# Side-chain swaps in a nanobody against a PadR domain

The surface this nanobody covered was a mostly helical face of a transcription regulator PadR N-terminal domain-containing protein, where charged side chains, many of them acidic, lay among hydrophobic ones. Structures and outcomes alike were computed: each effect on binding was a prediction from assessing a modelled interface, with nothing measured.

Target sequence: MMNIEEYMKTEITNKLISTPMKLLLIIGLLYEETQEWPGVSEIYTQINRNTHVWYNWQDFFLQQGLIEIKETKSAVGSTKKIVILTEKGRKIYELLKDCMDRLALIENEK

Starting nanobody: QVQLQESGGGLVQAGGSLRLSCAASGNNFSLNPYGWYRQAPGKEREFVAAITSKGTTLYADSVKGRFTISRDNAKNTVYLQMNSLKPEDTAVYYCASLLTGYWGQGTQVTVSS

Computed backbone of the complex, before any changes:
């Protein structure tokens, strides 16, 4: 499983990236690593299972059209919620990822 | 965990060319930005070039037009093509995985006049 902390080790990146930006980055990075959109439980793992962090922002992401949530069935029949970036959400994710890359370059300049 | 191994350094005459390689082991190569840094004797380590996960490049002013950074995601490798080398390019060159903070051990480049 991906550890987002490995991608955000620089102090500038970690301190300047807001909580909702980190959540969008988590969704997109999990997709790029696995080629599957993450379940809410996989997002919880990346935020130390602080579920309030996710639910504080879920409605905003839905209202702004950045994500969709789809329900599916697990192999044992339980319901899973899958979080999918929309086309708008993907565009914003890519800008944020590029910003994160550039901040890391700046922090490592001497 | 990512391990980085540089290769391709050596001795070259001024005006010559070298191509450095940085082989990355581990997962998620395509998600990481990479950079090349160098350290000459008695000097601080300095930035040379970087490439983002999306392929955008950045260069130090001292190497623009002479050096080219590239990546091959299928081979998990970052390259630094160094042309028109000058004696002041003499240094140990390091590859770094910038968001994860891993560094290689370095490869020596020596440019003789």
């Amino acid at each position: 499983m991906m550890n987002i902390e490995e991608y955000m080790k620089t102090e500038i990146t970690n301190k300047l990236i807001s909580t909702p930006m980190k959540l969008l980055l988590i969704i997109g990075l999990l997709y790029e690593e696995t080629q599957e959109w993450p379940g809410v439980s996989e997002i919880y793992t990346q935020i130390n299972r602080n579920t309030h962090v996710w639910y504080n922002w879920q409605d905003f992401f839905l209202q702004q059209g950045l994500i969709e949530i789809k329900e599916t069935k697990s192999a044992v029949g339980s319901t899973k919620k899958i979080v999918i970036l929309t086309e708008k959400g993907r565009k914003i994710y890519e800008l944020l990822k590029d910003c994160m890359d550039r901040l890391a370059l700046i922090e490592n300049e001497k | 965990q990512v391990q980085l191994q540089e290769s391709g350094g050596g001795l070259v005459q001024a005006g010559g060319s070298l191509r450095l390689s940085c082989a990355a082991s581990g997962n998620n190569f395509s998600l990481n930005p990479y950079g090349w840094y160098r350290q000459a004797p008695g000097k601080e380590r300095e930035f040379v070039a970087a490439i983002t996960s999306k392929g955008t490049t950045l260069y130090a002013d001292s190497v623009k037009g002479r050096f080219t950074i590239s990546r091959d995601n299928a081979k998990n490798t970052v390259y630094l093509q160094m042309n028109s080398l000058k004696p002041e390019d003499t240094a140990v060159y390091y590859c770094a995985s910038l968001l994860t903070g891993y560094w290689g051990q370095g490869t020596q480049v020596t440019v003789s006049s």

Numbering runs sequentially along each chain, without an antibody scheme. Each round was built on, and compared with, the current lead, meaning the best design up to that point.

## Round 1: serine in place of Thr52

The Ser52 variant was predicted to lose affinity for the target. In the binder's CDR2, Thr52 had packed against the target's Asp101. Serine keeps the hydroxyl but lacks the methyl group, which may have supplied that packing, though the variant gave no reliable pose to check.

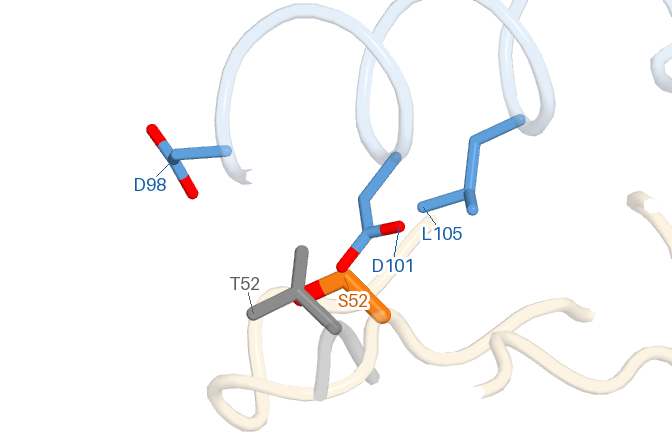
Serine in place of Thr52, with the old side chain gray, the new one orange, and target residues Asp98, Asp101 and Leu105 blue. These views use one predicted model apiece and draw its polar contacts as dashes; the text goes by what most predictions agree on, which may be fewer bonds.

## Round 2: methionine in place of Leu99, tryptophan in place of Gly101

Engineered into the current lead, these CDR3 swaps loosened predicted binding. The binder's Leu99 had rested against the target's Tyr7, Met100 and Ala104, while its Gly101 had no stable contact. The variant could not be placed with confidence, and the effects of a more flexible side chain and a bulky new ring could not be separated.

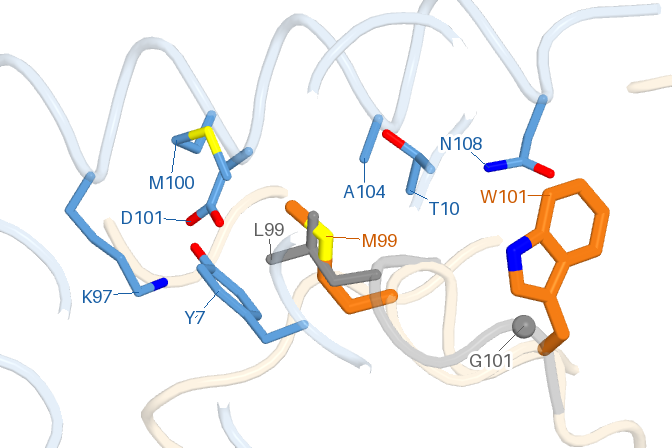
Methionine in place of Leu99 and tryptophan in place of Gly101, with target residues including Tyr7, Met100 and Ala104.

## Round 3: lysine in place of Thr52

Predicted affinity after this swap was reduced. Lysine might seem a natural partner for the target's Asp101, but no dependable pose emerged. Taken with the serine result, this suggested that threonine's compact, branched shape suited the site.

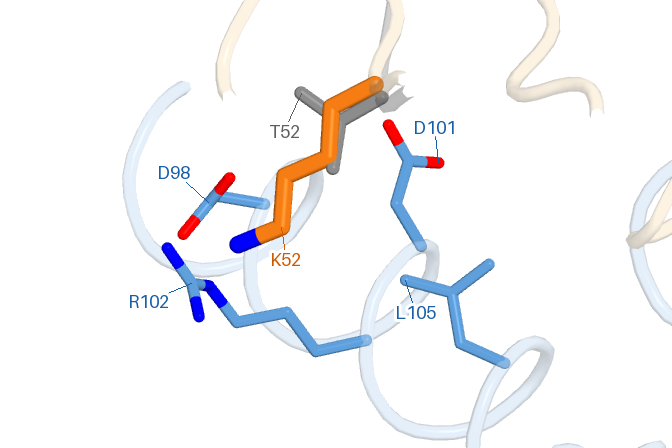
Lysine in place of Thr52, overlaid on the earlier pose, with target residues Asp98, Asp101, Arg102 and Leu105.

## Round 4: tryptophan in place of Leu98

The Trp98 variant was expected to bind more weakly. The binder's Leu98, in CDR3, had leaned on the target's Leu105 and Asn108. There may have been no room for an indole against that helix, though the variant's pose was too uncertain to tell.

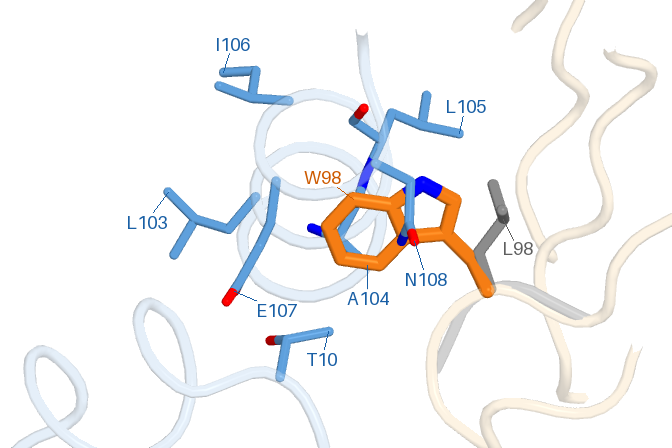
Tryptophan in place of Leu98, overlaid on the earlier pose, with target residues including Ala104, Leu105 and Asn108.

## Round 5: valine in place of Thr56, phenylalanine in place of Leu99

Added to the current lead, this pair weakened modelled binding. Thr56 in CDR2 had only grazed the target's Asp98 and Arg102, and valine removed its hydroxyl. Phenylalanine put a ring where leucine had met the target's Tyr7, Met100 and Ala104. Without a trustworthy pose, neither swap could be singled out.

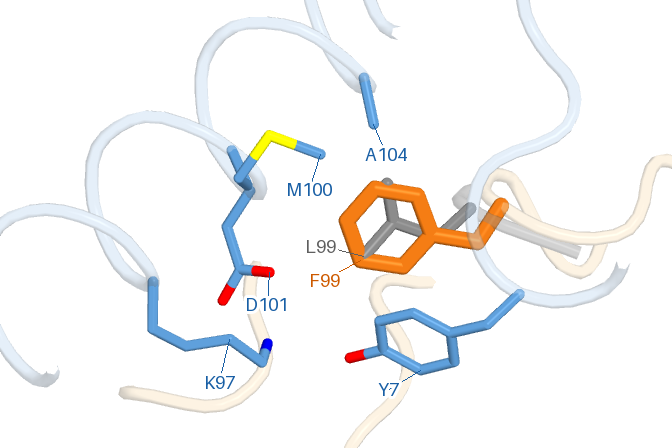
Phenylalanine in place of Leu99, with target residues including Tyr7, Met100 and Ala104.

## Round 6: aspartate in place of Leu31

Computed affinity fell with Asp31. Leu31 in CDR1 had packed against the target's Tyr7, Glu32 and Glu33, with its backbone hydrogen-bonded to the target's Lys97. The new pose was unresolved, but losing hydrophobic contact and putting a negative charge beside glutamates were both plausible costs.

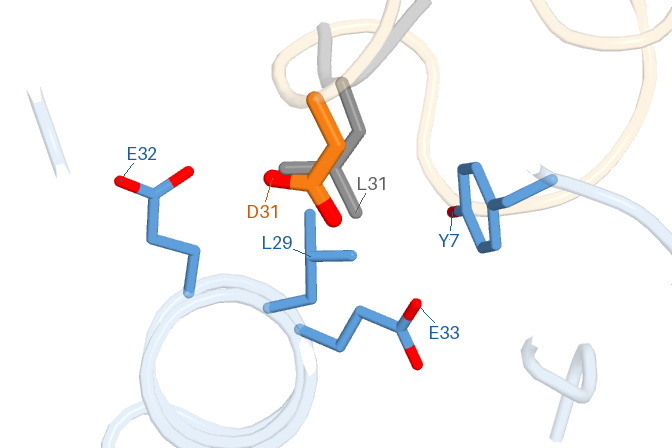
Aspartate in place of Leu31, with target residues Tyr7, Leu29, Glu32 and Glu33.

## Round 7: phenylalanine in place of Leu99

The variant with Phe99 alone was predicted to lose affinity. This swap therefore needed no help from Val56 to set the design back. A purely hydrophobic ring apparently did not improve on leucine beside the target's Tyr7 in this version of CDR3, but no firm pose showed why.

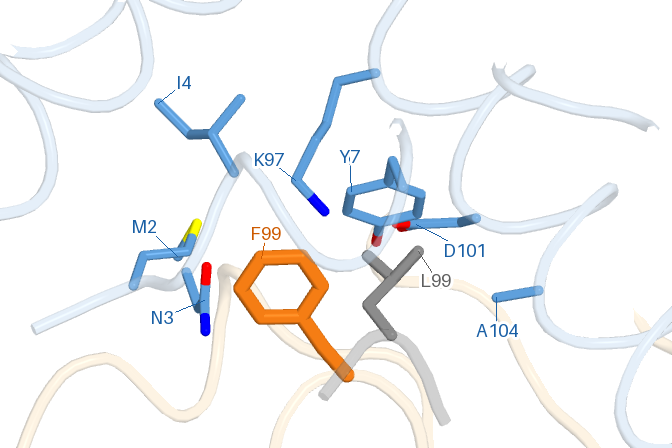
Phenylalanine in place of Leu99, with target residues including Tyr7, Asp101 and Ala104.

## Round 8: glycine in place of Ser53, glutamate in place of Thr100

Together, these swaps loosened predicted binding. The binder's Ser53, in CDR2, had hydrogen-bonded to the target's Lys97 and Asp101, and its Thr100, in CDR3, had touched the target's Glu6. Glycine removed the hydroxyl and glutamate risked charge repulsion. Either could have hurt, and the pose remained uncertain.

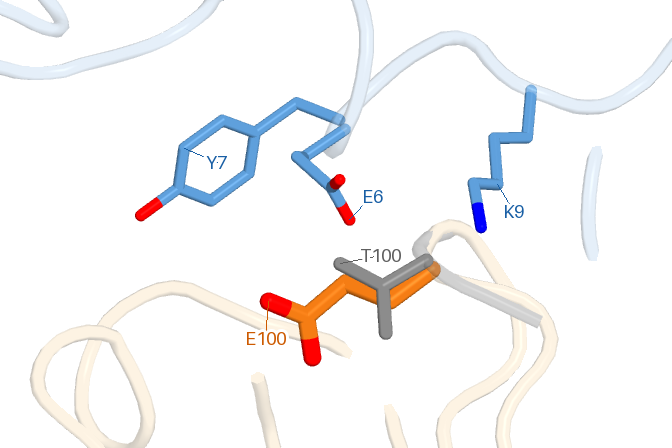
Glutamate in place of Thr100, overlaid on the earlier pose, with target residues Glu6, Tyr7 and Lys9.

## Round 9: glycine in place of Leu98

Predicted affinity after this swap was greatly improved. Where leucine had packed on the target's Leu105 and Asn108, glycine only brushed them and Ala104. Elsewhere, the binder's Pro33 gained packing on the target's Leu105, and its Thr52 gained packing and a hydrogen bond with the target's Asp98.

The binder's Leu99 lost contact with the target's Met100 and Ala104, as did its Thr100 with the target's Glu6. Removing bulk seemingly let CDR1 and CDR2 settle better, which also fitted the tryptophan result. Gly98 was carried forward.

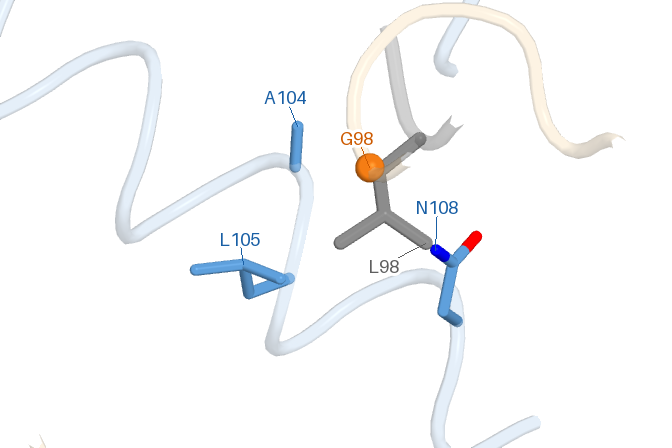
Glycine in place of Leu98, with target residues Ala104, Leu105 and Asn108.

## Round 10: valine in place of Tyr34, tyrosine in place of Lys54

This variant was expected to lose affinity. Binder position 34 made only glancing contact with the target's Leu105, before and after. Lys54 in CDR2 had formed salt bridges with the target's Glu32 and Glu94, whereas tyrosine offered a neutral hydrogen bond to Glu32 and kept some packing. A backbone bond from the binder's Ser97 to the target's Asn108 also disappeared. Lost charge pairing was a likely cost, although it was not isolated.

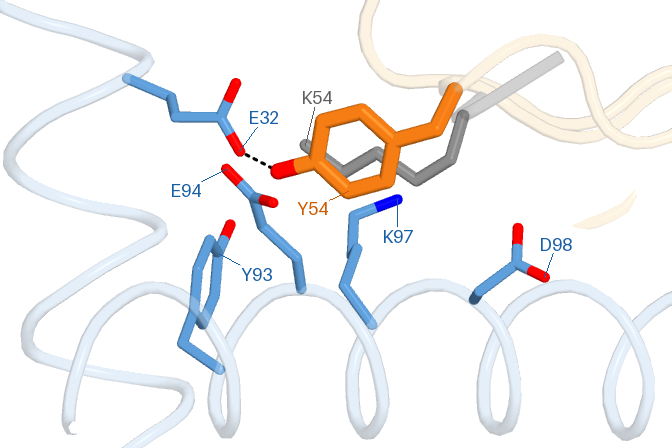
Tyrosine in place of Lys54, with target residues including Glu32, Glu94 and Lys97.

## Round 11: arginine in place of Ser53

Engineered into the current lead, Arg53 sharply loosened predicted binding, and no credible pose was found. Serine had bonded to the target's Lys97 and, through both side chain and backbone, to Asp101. Arginine was probably too long for so close a fit, and may have been repelled by the lysine.

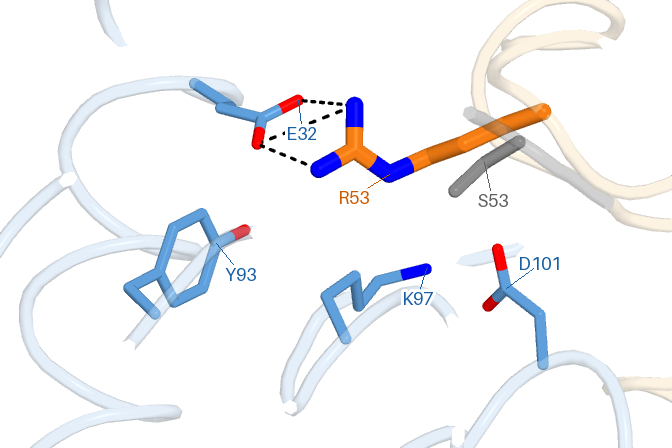
Arginine in place of Ser53, with target residues Glu32, Tyr93, Lys97 and Asp101.

## Round 12: leucine in place of Ala50

Modelled affinity dropped with Leu50. Alanine and leucine both packed on the target's Leu105 from this CDR2 position, and the binder's Trp103 even gained contact with the target's Asn108. The contacts did not explain the loss.

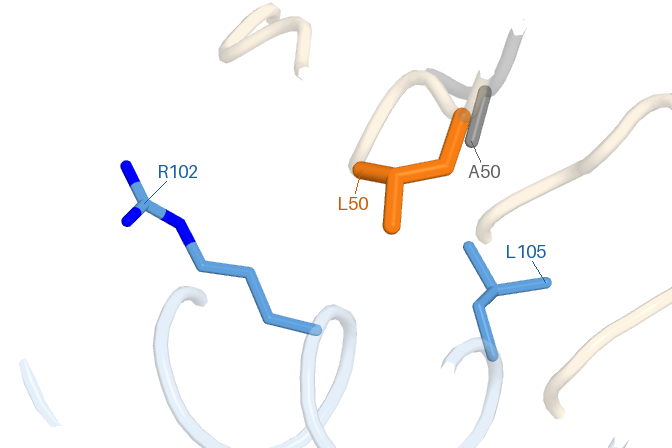
Leucine in place of Ala50, with target residues Arg102 and Leu105.

## Round 13: alanine in place of Ser53, isoleucine in place of Thr100

The double variant was predicted to bind less tightly. Ala53 kept the backbone bond to the target's Asp101 but lost serine's side-chain bonds, and neighbouring Lys54 lost its salt bridges. Neither residue at binder position 100 held a steady contact, and the binder's Trp103 gained packing on the target's Asn108. The pattern pointed to the missing hydroxyl without isolating it.

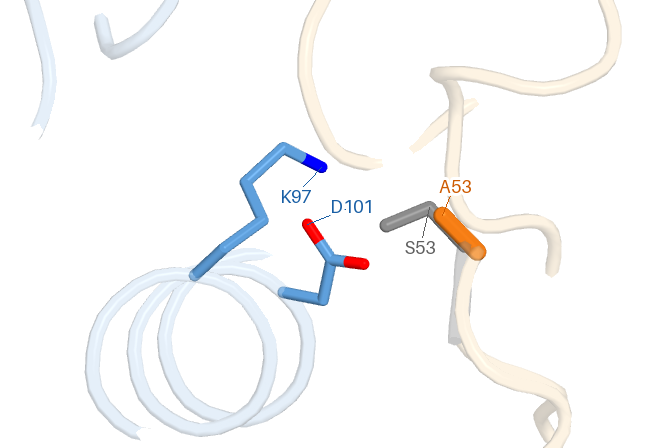
Alanine in place of Ser53, with target residues Lys97 and Asp101.

## Round 14: tyrosine in place of Leu99

Placed in the current lead, Tyr99 tightened predicted binding. Leucine had by then packed only on the target's Tyr7. Tyrosine packed on the target's Tyr7, Asp101 and Ala104, and hydrogen-bonded to the Asp101 side chain and the backbone of Met100 and Asp101. The binder's Gly98 also gained a backbone bond to the target's Asn108.

The hydroxyl may have supplied what phenylalanine lacked, but phenylalanine had been tried only beside Leu98, so the comparison was imperfect. Tyr99 was kept.

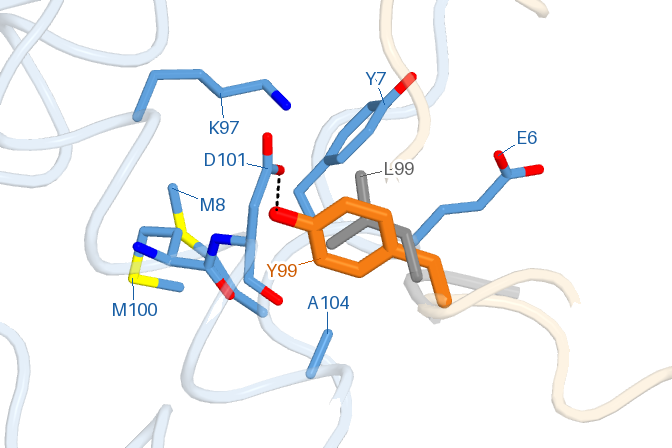
Tyrosine in place of Leu99, with target residues including Tyr7, Met100, Asp101 and Ala104.

## Round 15: aspartate in place of Tyr99

Predicted affinity after this swap was greatly reduced, and the model gave no reliable pose. Aspartate lacked tyrosine's ring, reach and hydrogen-bond donor, and would probably have brought a negative charge close to the target's Asp101.

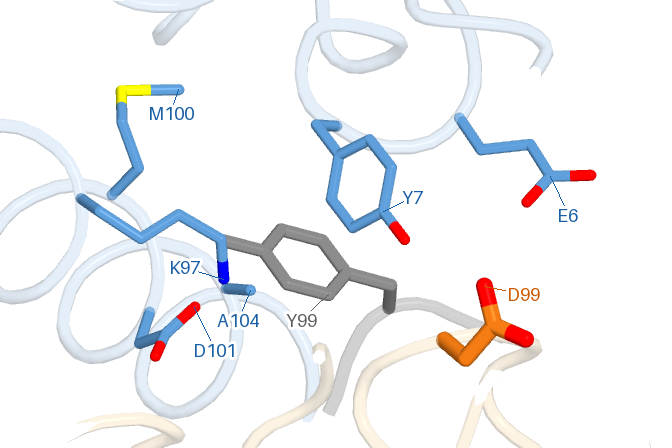
Aspartate in place of Tyr99, overlaid on the earlier pose, with target residues including Tyr7, Met100 and Asp101.

## Round 16: arginine in place of Leu58, arginine in place of Thr100

This variant was predicted to gain affinity. Leu58 in CDR2 had packed on the target's Arg102, while Thr100 had lacked a stable partner. Now the binder's Arg58 formed a salt bridge with the target's Glu109, and its Arg100 with the target's Glu6. The binder's Leu31 also gained packing on the target's Met2 and Leu29, and a backbone bond to Tyr7. Charge pairing plausibly helped, though neither arginine was tested alone. Both were retained.

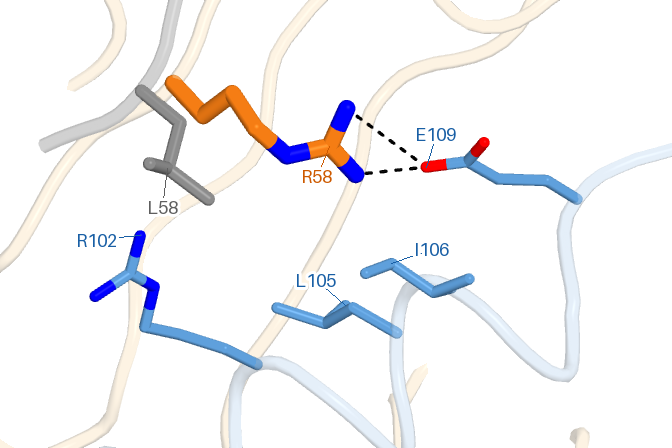
Arginine in place of Leu58, with target residues Arg102, Leu105, Ile106 and Glu109.

## Round 17: asparagine in place of Pro33, glycine in place of Arg58

Introduced together, these swaps greatly loosened modelled binding. Pro33 in CDR1 had packed on the target's Asp101 and Leu105, whereas asparagine hydrogen-bonded to Asp101. Gly58 gave up the salt bridge and merely skimmed the target's Leu105 and Glu109. The binder also adopted a different pose, so the loss could not be pinned on either site.

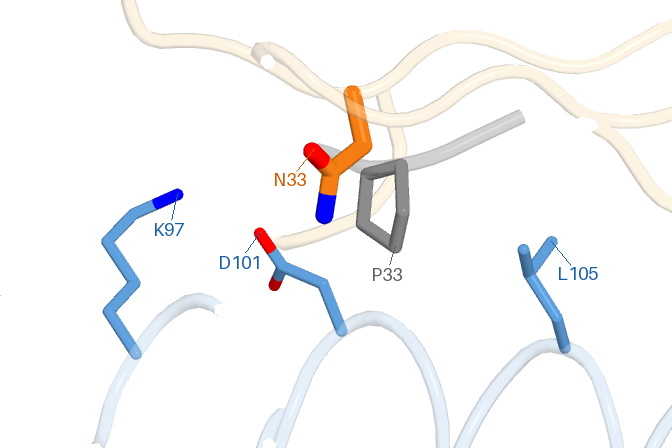
Asparagine in place of Pro33, with target residues Lys97, Asp101 and Leu105.

## Round 18: methionine in place of Tyr34, glycine in place of Ser53

Computed affinity fell steeply with this pair, and no convincing pose remained. The binder's Tyr34 had scarcely reached the target's Leu105, while Ser53 had bonded to the target's Lys97 and Asp101. Losing serine's hydroxyl was a reasonable suspect, but Tyr34 could also have supported the binder's own structure.

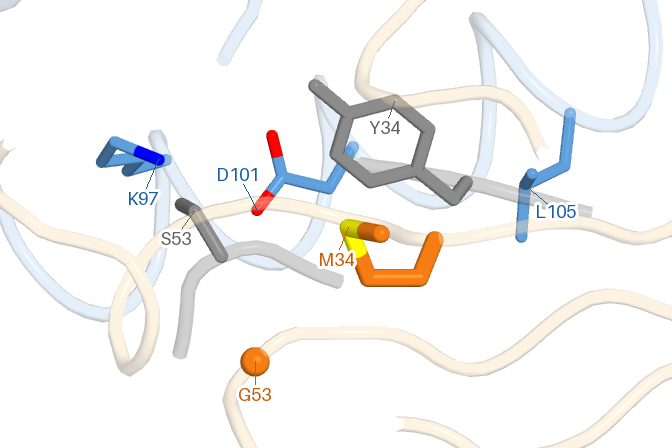
Glycine in place of Ser53 and methionine in place of Tyr34, with target residues Lys97, Asp101 and Leu105.

## Round 19: leucine in place of Gly98, serine in place of Arg100

This variant was predicted to lose much affinity. Leucine again packed on the target's Leu105 and Asn108, replacing glycine's backbone bond, and serine lost the salt bridge to the target's Glu6. The Pro33 and Thr52 contacts gained in round 9 vanished, while the binder's Tyr37 bonded to the target's Asn108 backbone and its Arg58 packed on the target's Leu105. The reversal fitted the idea that bulk at binder position 98 hindered the other loops, though Ser100 may have contributed.

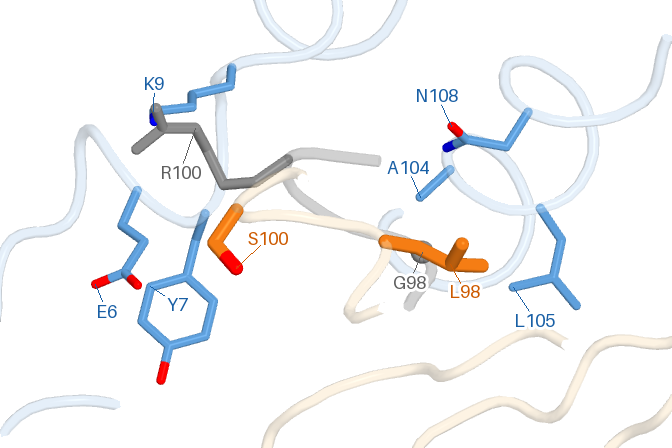
Leucine in place of Gly98 and serine in place of Arg100, with target residues including Glu6, Leu105 and Asn108.

## What the predictions favored

The best design came from round 16 and carried Arg58, Gly98, Tyr99 and Arg100. It was predicted to bind far better than the starting nanobody, with a confidently modelled interface.

Final nanobody: QVQLQESGGGLVQAGGSLRLSCAASGNNFSLNPYGWYRQAPGKEREFVAAITSKGTTRYADSVKGRFTISRDNAKNTVYLQMNSLKPEDTAVYYCASGYRGYWGQGTQVTVSS

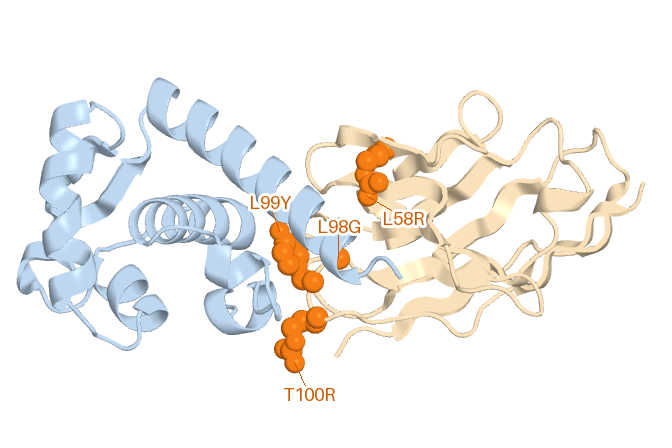
The whole final complex, with the target pale blue, the binder pale orange and side chains that differ from the start as orange spheres.

The predictions favored a close fit against the target helix running from Lys97 to Asn108. On the binder, that meant glycine at 98 to leave room, tyrosine at 99 to combine packing with hydrogen bonds, and compact hydroxyl-bearing residues at Thr52 and Ser53. The binder's Pro33 and Ala50 covered the target's Leu105, while its Leu31 supplied hydrophobic contact with the target's Met2 and Leu29.

Around this core, the favored design paired positive charges with the target's glutamates: Lys54 with Glu32 and Glu94, Arg58 with Glu109, and Arg100 with Glu6. Evidence for each came only from paired swaps. The predictions argued against aspartate at binder positions 31 and 99, extra bulk at 50 and 98, and long cationic side chains at 52 and 53, even with the target's Asp101 close by.